# Fitting a nanobody to an HTH cro/C1-type domain

How can a binder grip a surface where greasy and polar groups lie side by side? This site on the target, an HTH cro/C1-type domain-containing protein, mixes leucines and alanines with charged side chains and exposed backbone. Burying the first kind tends to help binding, while burying the rest costs energy unless they find partners.

Target sequence: MSERLANSLKDERARLNLTQADLATLVGVSRKTINTVENEVFVPSALLALKLAAALGKPVEAVFRVEYG

Starting nanobody: DVQLVESGGGLVQPGGSLRLSCAASGRTSSLYAMGWFRQAPGKEREFIGAIYLKIGKPYYAVSEKGRFTISRDNSKNTLYLQMNSLRPEDTAVYYCAAQLPLSRLDREESYDYWGQGTLVTVSS

Backbone model:
Amino acid sequence: MSERLANSLKDERARLNLTQADLATLVGVSRKTINTVENEVFVPSALLALKLAAALGKPVEAVFRVEYG
Amino acid sequence: DVQLVESGGGLVQPGGSLRLSCAASGRTSSLYAMGWFRQAPGKEREFIGAIYLKIGKPYYAVSEKGRFTISRDNSKNTLYLQMNSLRPEDTAVYYCAAQLPLSRLDREESYDYWGQGTLVTVSS
Repeated sequence: MSERLANSLKDERARLNLTQADLATLVGVSRKTINTVENEVFVPSALLALKLAAALGKPVEAVFRVEYG
Repeated sequence: DVQLVESGGGLVQPGGSLRLSCAASGRTSSLYAMGWFRQAPGKEREFIGAIYLKIGKPYYAVSEKGRFTISRDNSKNTLYLQMNSLRPEDTAVYYCAAQLPLSRLDREESYDYWGQGTLVTVSS
């Protein structure tokens, strides 16, 4: 049974009219980093996850969740 | 500390336009976002819109579309609210607010600094 870190980044940034590049600027990473986190290619650090949630105005558990296959 | 001073309010006829300004001074380099709220007589304070200062892209309240435009100058120390096609229902005190830590733009409790407000009256 595999685990993964699911997220709502795409929906949450669309709600705020933010591109991946915009969100990257807000949290101080590259657009590619946002893209790979959003598509579950890269598991972010706790620090990055907290910064992303704050930029989106949500608690971290509202943006990221652990899912099991 | 940060001080916010609104200006540009006044009396305008229905259908008219006003441009409000909010000058930020003091320790402004740490500010994350700036926004506009308003409070009509007898009503709760209402979010209009805001800008993340690093990207300069405005975000507007769902209810507020088409008539109001938020912008800022290149220095990023002055926020503007252009209000067009004004109606008597737009009569309110308009407040500028600034957000120090990263947080939600549409919640008044997320803003750490507030101006004194500028009155806009839309009347014949």

Every structure and outcome here is a computed prediction, with no measurement behind it. Residues are numbered sequentially along each chain, not by an antibody scheme. Each step mutates the nanobody's binding loops (CDRs) and is compared with the baseline, the best design so far. The first baseline is the starting nanobody, which has no reliable placement on the target.

## Step 1: K54M and K57L

Two CDR2 lysines, whose contacts are unknown, become hydrophobic. What consequence do K54M and K57L have for binding?

Prediction: Binding is expected to weaken, so the baseline stays. The variant also lacks a dependable pose, so contacts cannot show whether either lost charge matters.

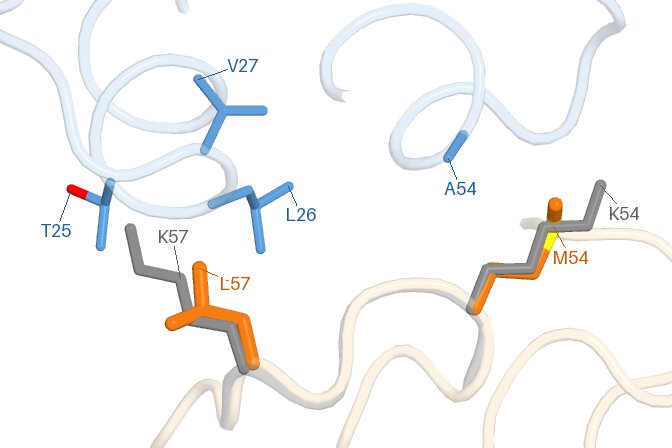
K54M and K57L near target T25, L26, V27 and A54, with the old binder laid onto the new pose, old side chains gray, new ones orange and target residues blue. Dashes in these pictures mark polar contacts in a single prediction; some don't hold up in repeat predictions, and the text doesn't count them.

## Step 2: Y52I and S103G

Neither Y52 in CDR2 nor S103 in CDR3 has a known partner. Do Y52I and S103G leave binding unchanged?

Prediction: No, modelled binding goes down, and both are dropped. Placement remains uncertain. Losing the aromatic ring or loosening CDR3 with glycine could be responsible.

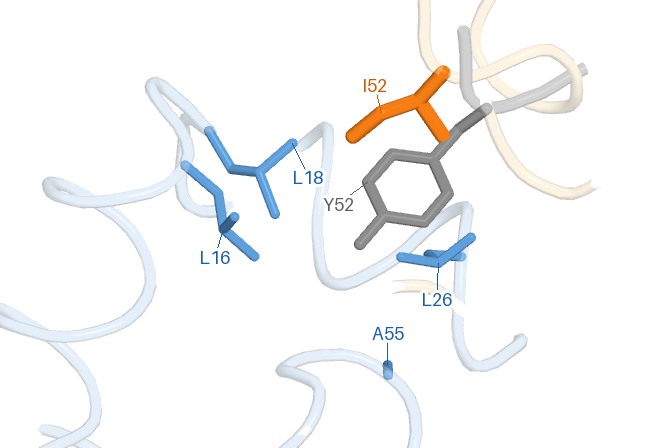
Y52I with target L16, L18, L26 and A55.

## Step 3: Y52D and P58T

In CDR2, still unplaced, a tyrosine becomes acidic and a proline becomes threonine. Do Y52D and P58T make this a weaker binder?

Prediction: Yes, a weaker binder is predicted, and the baseline holds. Proline restrains a backbone and aspartate is costly to bury, but without a settled pose either explanation is a guess.

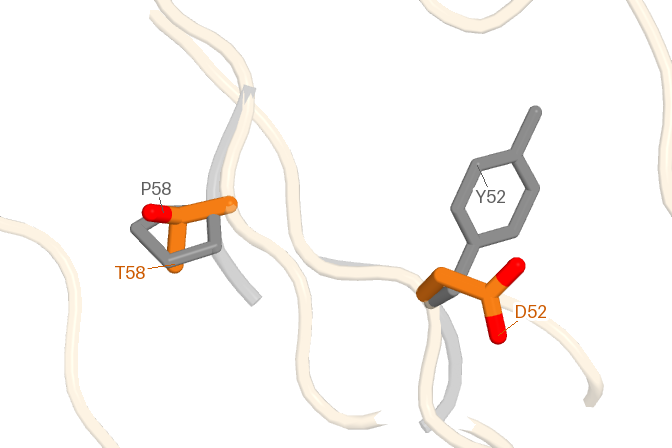
Y52D and P58T, with the old binder laid onto the new pose and no target residue close enough to draw.

## Step 4: Y52P and I55L

Y52P and I55L alter two CDR2 residues with no assigned contacts. How does this variant compare with the baseline in affinity?

Prediction: Its computed affinity falls short, and it is set aside. No trustworthy pose emerges. Leucine only rearranges isoleucine's carbons, whereas proline removes an aromatic group and may distort the loop.

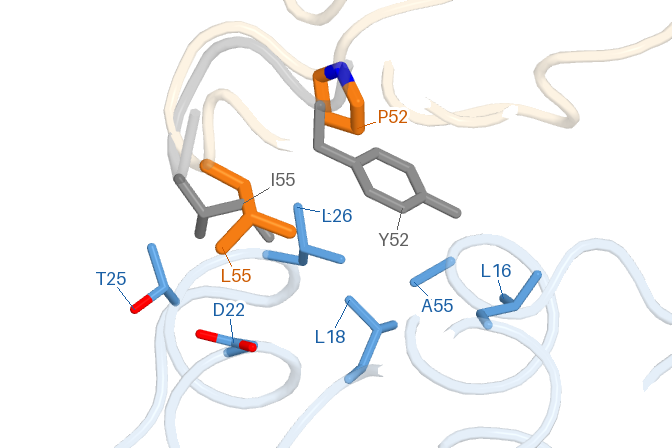
Y52P and I55L with target L16, L18, D22, T25, L26 and A55.

## Step 5: I55D and K57T

I55D and K57T make CDR2 more negative, replacing residues whose partners are undetermined. Would I regret ordering them?

Prediction: Probably; predicted binding gets worse, and neither is kept. The variant loses a hydrophobic side chain and a positive charge, but its placement is too doubtful to reveal which matters.

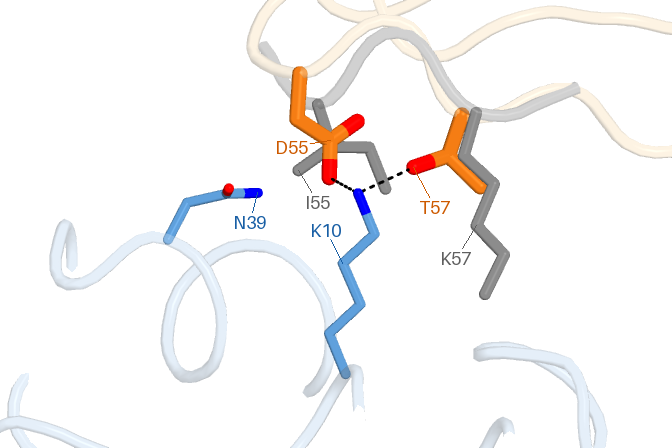
I55D and K57T near target K10 and N39, with the old binder laid onto the new pose.

## Step 6: Y32N and Y52L

Y32N in CDR1 and Y52L in CDR2 remove two tyrosines with no established contacts. Which binds more tightly, variant or baseline?

Prediction: The baseline is expected to, and it stays. The complex is still ill defined, though every pair that replaces Y52 has lost ground so far, suggesting that this tyrosine is useful.

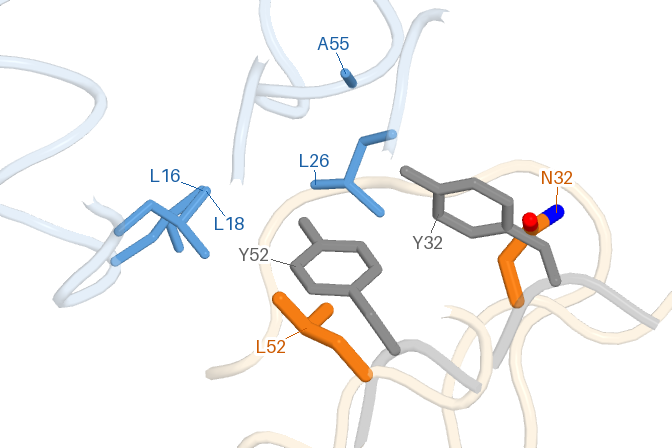
Y32N and Y52L with target L16, L18, L26 and A55.

## Step 7: I55V and L102I

I55 in CDR2 and L102 in CDR3, both without known partners, become close chemical relatives. What do I55V and L102I do to binding?

Prediction: Very little; computed binding is about the same, and the baseline is retained. There is still no firm pose. Keeping both side chains branched and hydrophobic may explain the tolerance.

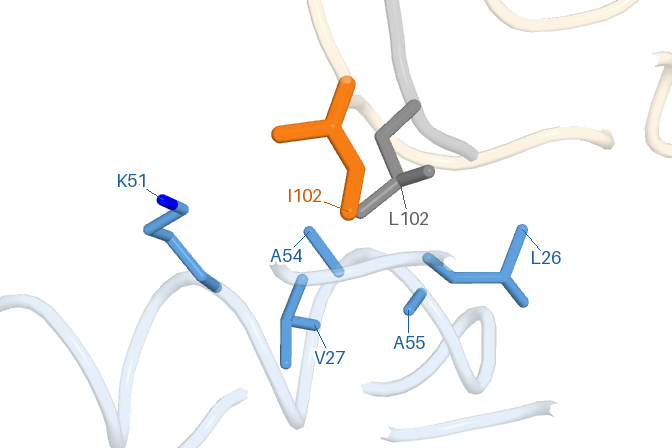
L102I with target L26, V27, K51, A54 and A55.

## Step 8: Y32I and L105Q

Y32I removes a CDR1 ring and L105Q makes a CDR3 leucine polar; neither original has defined contacts. Is binding unchanged?

Prediction: No, predicted binding goes down, and the pair is discarded. The nanobody remains unplaced, so contacts offer no explanation.

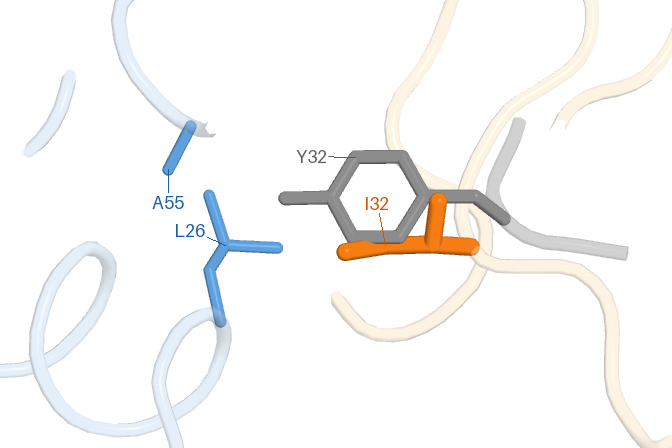
Y32I with target L26 and A55.

## Step 9: I55W and L102Y

I55W and L102Y put large aromatics into CDR2 and CDR3, replacing aliphatic residues whose partners are unresolved. Is this a weaker binder?

Prediction: Yes, it is modelled as weaker, and the baseline stands. No reliable pose appears. Since valine and isoleucine are tolerated here, one or both rings may be too bulky.

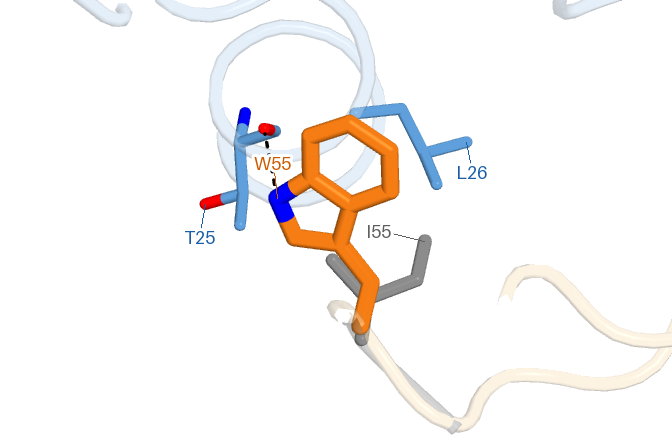
I55W near target T25 and L26, with the old binder laid onto the new pose.

## Step 10: Y32S and G56D

Y32S shrinks a CDR1 side chain and G56D adds an acid to CDR2, at positions with no known contacts. How does the variant's affinity compare?

Prediction: It is predicted to outperform the baseline, and both mutations carry forward. The nanobody now takes a defined pose, yet neither S32 nor D56 touches the target consistently. The benefit may be indirect, perhaps through loop shape, and cannot be assigned to either mutation.

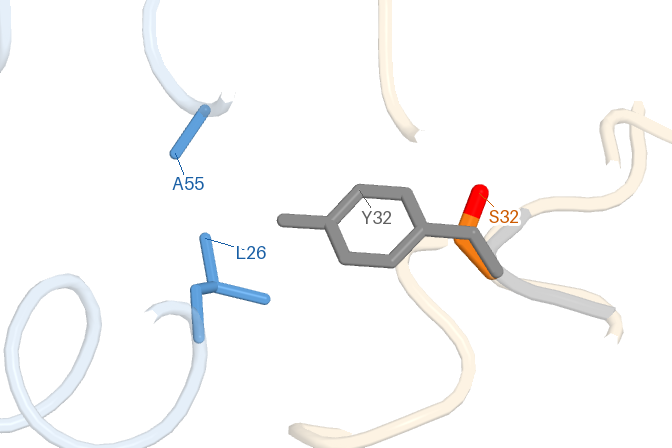
Y32S with target L26 and A55.

## Step 11: Y59L and L105F

Y59 in CDR2 rests against target L16, while L105 in CDR3 has no lasting contact. Would I regret ordering Y59L and L105F?

Prediction: No, computed binding improves greatly, and this becomes the baseline. L59 still meets target L16, and F105 now lies against target L16, L56 and G57. Binder Y52 trades packing on target L18 for A55, R104 reaches target K58, and L102 leaves target L26. The broad phenyl ring plausibly covers hydrophobic surface that leucine misses, though Y59L may contribute too.

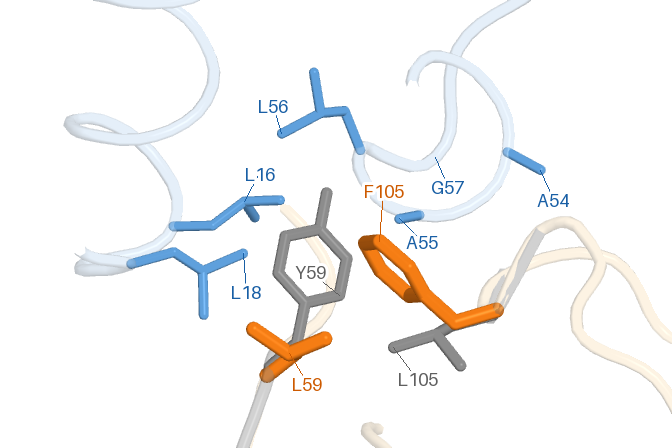
Y59L and L105F near target L16, L18, A54, A55, L56 and G57, with the old binder laid onto the new pose.

## Step 12: Y52H and I55L

Binder Y52 contacts target L26 and A55 and hydrogen-bonds to the A55 backbone. Binder I55 sits against target D22, T25 and L26. Which binds more tightly, the Y52H and I55L variant or the baseline?

Prediction: The baseline, by a wide computed margin, so it stays. H52 keeps the tyrosine's contacts, but L55 touches target L26 and A55, leaving D22 and T25. The pose shifts, and packing is lost between binder K57 and target D22, and between binder R104 and target G57 and K58. Exact shape in CDR2 seems to position the wider interface.

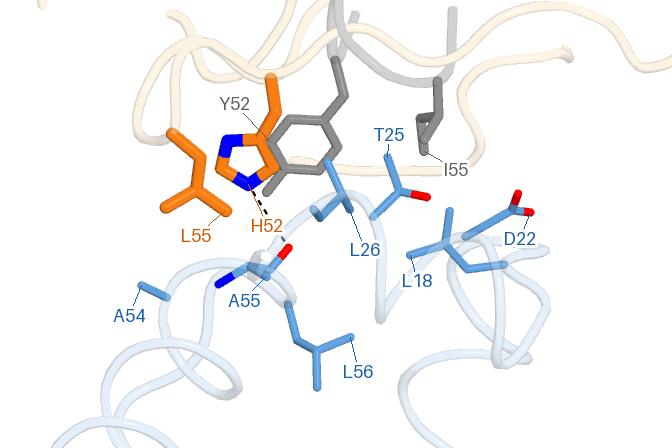
Y52H and I55L with target L18, D22, T25, L26, A54, A55 and L56.

## Step 13: Y52L and R104S

Binder Y52 holds target L26 and A55. R104 in CDR3 lies along target G57 and K58, hydrogen-bonding to the G57 backbone. What consequence do Y52L and R104S have?

Prediction: Modelled binding becomes much weaker, and both are rejected. L52 keeps only target L26, and S104 just grazes target A54 and G57. Binder L102 gains target L26, but K57 and F105 lose their packing against target D22 and L56, respectively. Losing both backbone hydrogen bonds, along with side-chain reach, is a likely cause.

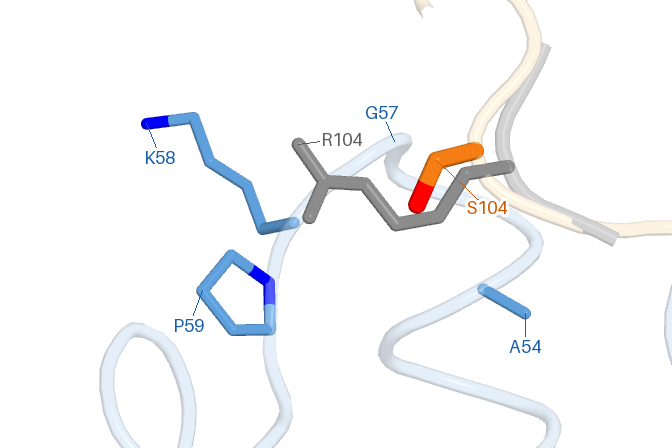
R104S with target A54, G57, K58 and P59.

## Step 14: S32I and F105Q

Binder S32 has no stable contact, while F105 covers target L16, L56 and G57. Do S32I and F105Q leave binding unchanged?

Prediction: No, expected binding drops sharply, and the baseline holds. The variant cannot be placed reliably. A polar amide probably substitutes poorly for a ring among leucines, although S32I could also disturb CDR1.

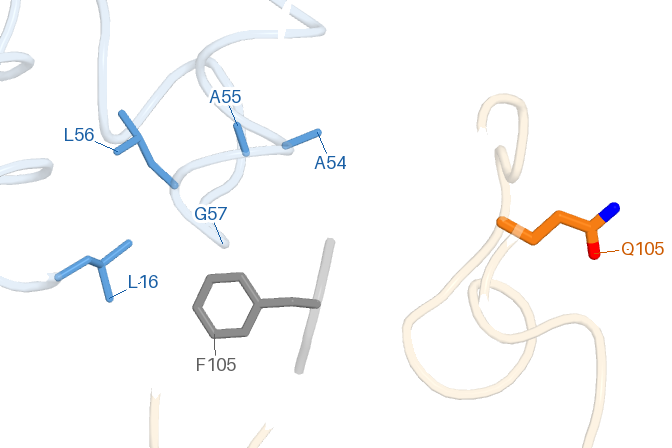
F105Q near target L16, A54, A55, L56 and G57, with the variant laid onto the earlier design's pose.

## Step 15: Y52K and F105V

Binder Y52 engages target L26 and A55, and F105 engages target L16, L56 and G57. Do Y52K and F105V make a weaker binder?

Prediction: Yes, a far weaker one is predicted, and neither is kept. The defined pose disappears. Lysine brings charge to a hydrophobic patch and valine is probably too short to replace the ring, so either could be responsible.

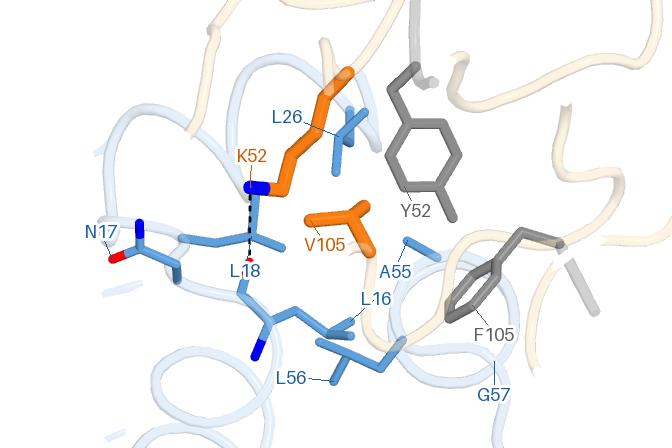
Y52K and F105V with target L16, N17, L18, L26, A55, L56 and G57.

## Step 16: A33I and E108T

Neither A33 in CDR1 nor E108 in CDR3 makes persistent contact with the target. How does the A33I and E108T variant compare in affinity?

Prediction: It is computed to outperform the baseline and replaces it. The new residues also lack steady contacts, but others adjust. Binder Y52 gains target L18, L102 gains target L26, and R104 gains target P59. Y52 stops packing against target A55 while keeping its hydrogen bond, and binder L59 leaves target L16. One or both mutations may help by reseating the loops.

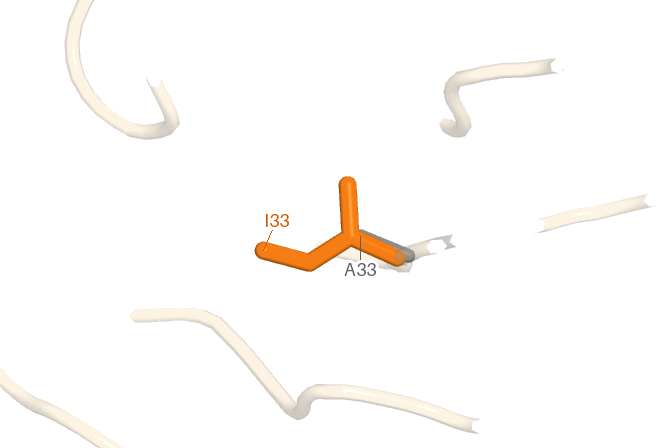
A33I, with no target residue close enough to draw.

## Step 17: Y52P and F105M

Binder Y52 now rests on target L18 and L26 and bonds to the A55 backbone; F105 still covers target L16, L56 and G57. Would I regret ordering Y52P and F105M?

Prediction: Probably; modelled binding gets much worse, so the baseline stays. P52 retains only target L26, and M105 merely brushes target L16 and A54 through G57. Binder L59 picks up target L16 and L18, but K57 and L102 lose packing against target D22 and A55, respectively. Proline has no hydrogen-bond donor, and flexible methionine may fit less snugly than a flat ring.

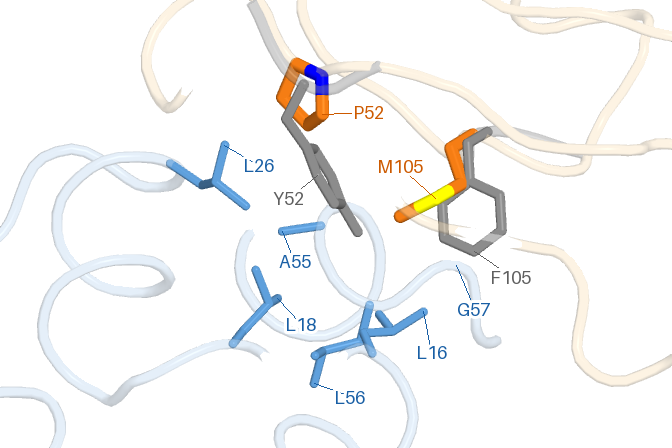
Y52P and F105M with target L16, L18, L26, A55, L56 and G57.

## Step 18: Y52A and K57P

Binder Y52 contacts target L18, L26 and the A55 backbone. Binder K57 lies against target D22, forms a salt bridge with it, and hydrogen-bonds to the backbone of target N17. Which binds more tightly, the Y52A and K57P variant or the baseline?

Prediction: The baseline is expected to bind far more tightly, and it remains. The variant has no dependable pose, probably because neither new side chain can reproduce those polar bonds or the packing around them.

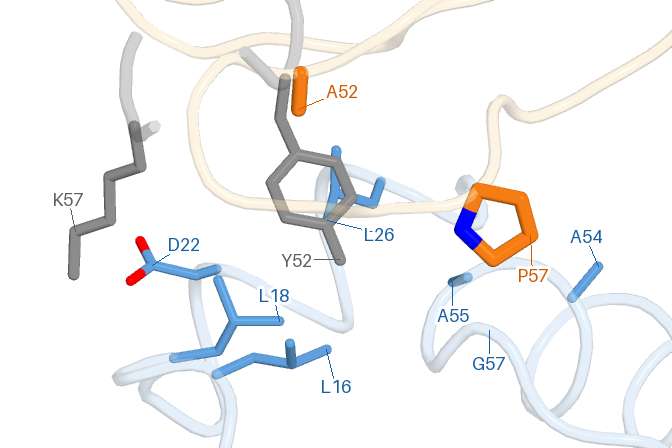
Y52A and K57P with target L16, L18, D22, L26, A54, A55 and G57.

## What does this target want from a binder?

The best design comes from step 16 and carries Y32S, A33I, G56D, Y59L, L105F and E108T. It is predicted to bind far better than the start, with moderate confidence in its interface.

Final sequence: DVQLVESGGGLVQPGGSLRLSCAASGRTSSLSIMGWFRQAPGKEREFIGAIYLKIDKPLYAVSEKGRFTISRDNSKNTLYLQMNSLRPEDTAVYYCAAQLPLSRFDRTESYDYWGQGTLVTVSS

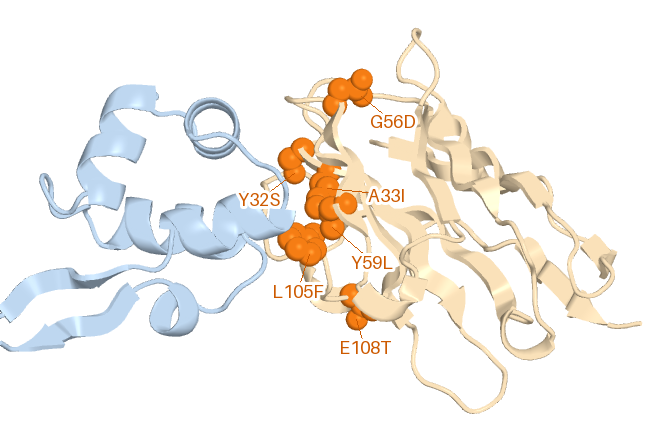
The whole final complex, with the target pale blue, the binder pale orange and side chains that differ from the start as orange spheres.

The predictions favor two aromatic anchors. Tyrosine at binder position 52 covers target L18 and L26 and hydrogen-bonds to the A55 backbone, while phenylalanine at 105 covers target L16, L56 and G57. Medium-sized aliphatic residues support them: I55 against target D22, T25 and L26, and L102 against target L26 and A55. Long basic side chains suit the polar edges, with K57 engaging target D22 and the N17 backbone, and R104 lying along target G57, K58 and P59. Positions without steady contacts also deserve attention, since two of the improving pairs lie entirely at such sites.

The predictions disfavor pairs that replace binder Y52 or F105, shorten K57 or R104, or put large rings at 55 and 102. Because every step changes two residues, these preferences are inferred from recurring patterns and modelled contacts, and no single mutation's effect is isolated.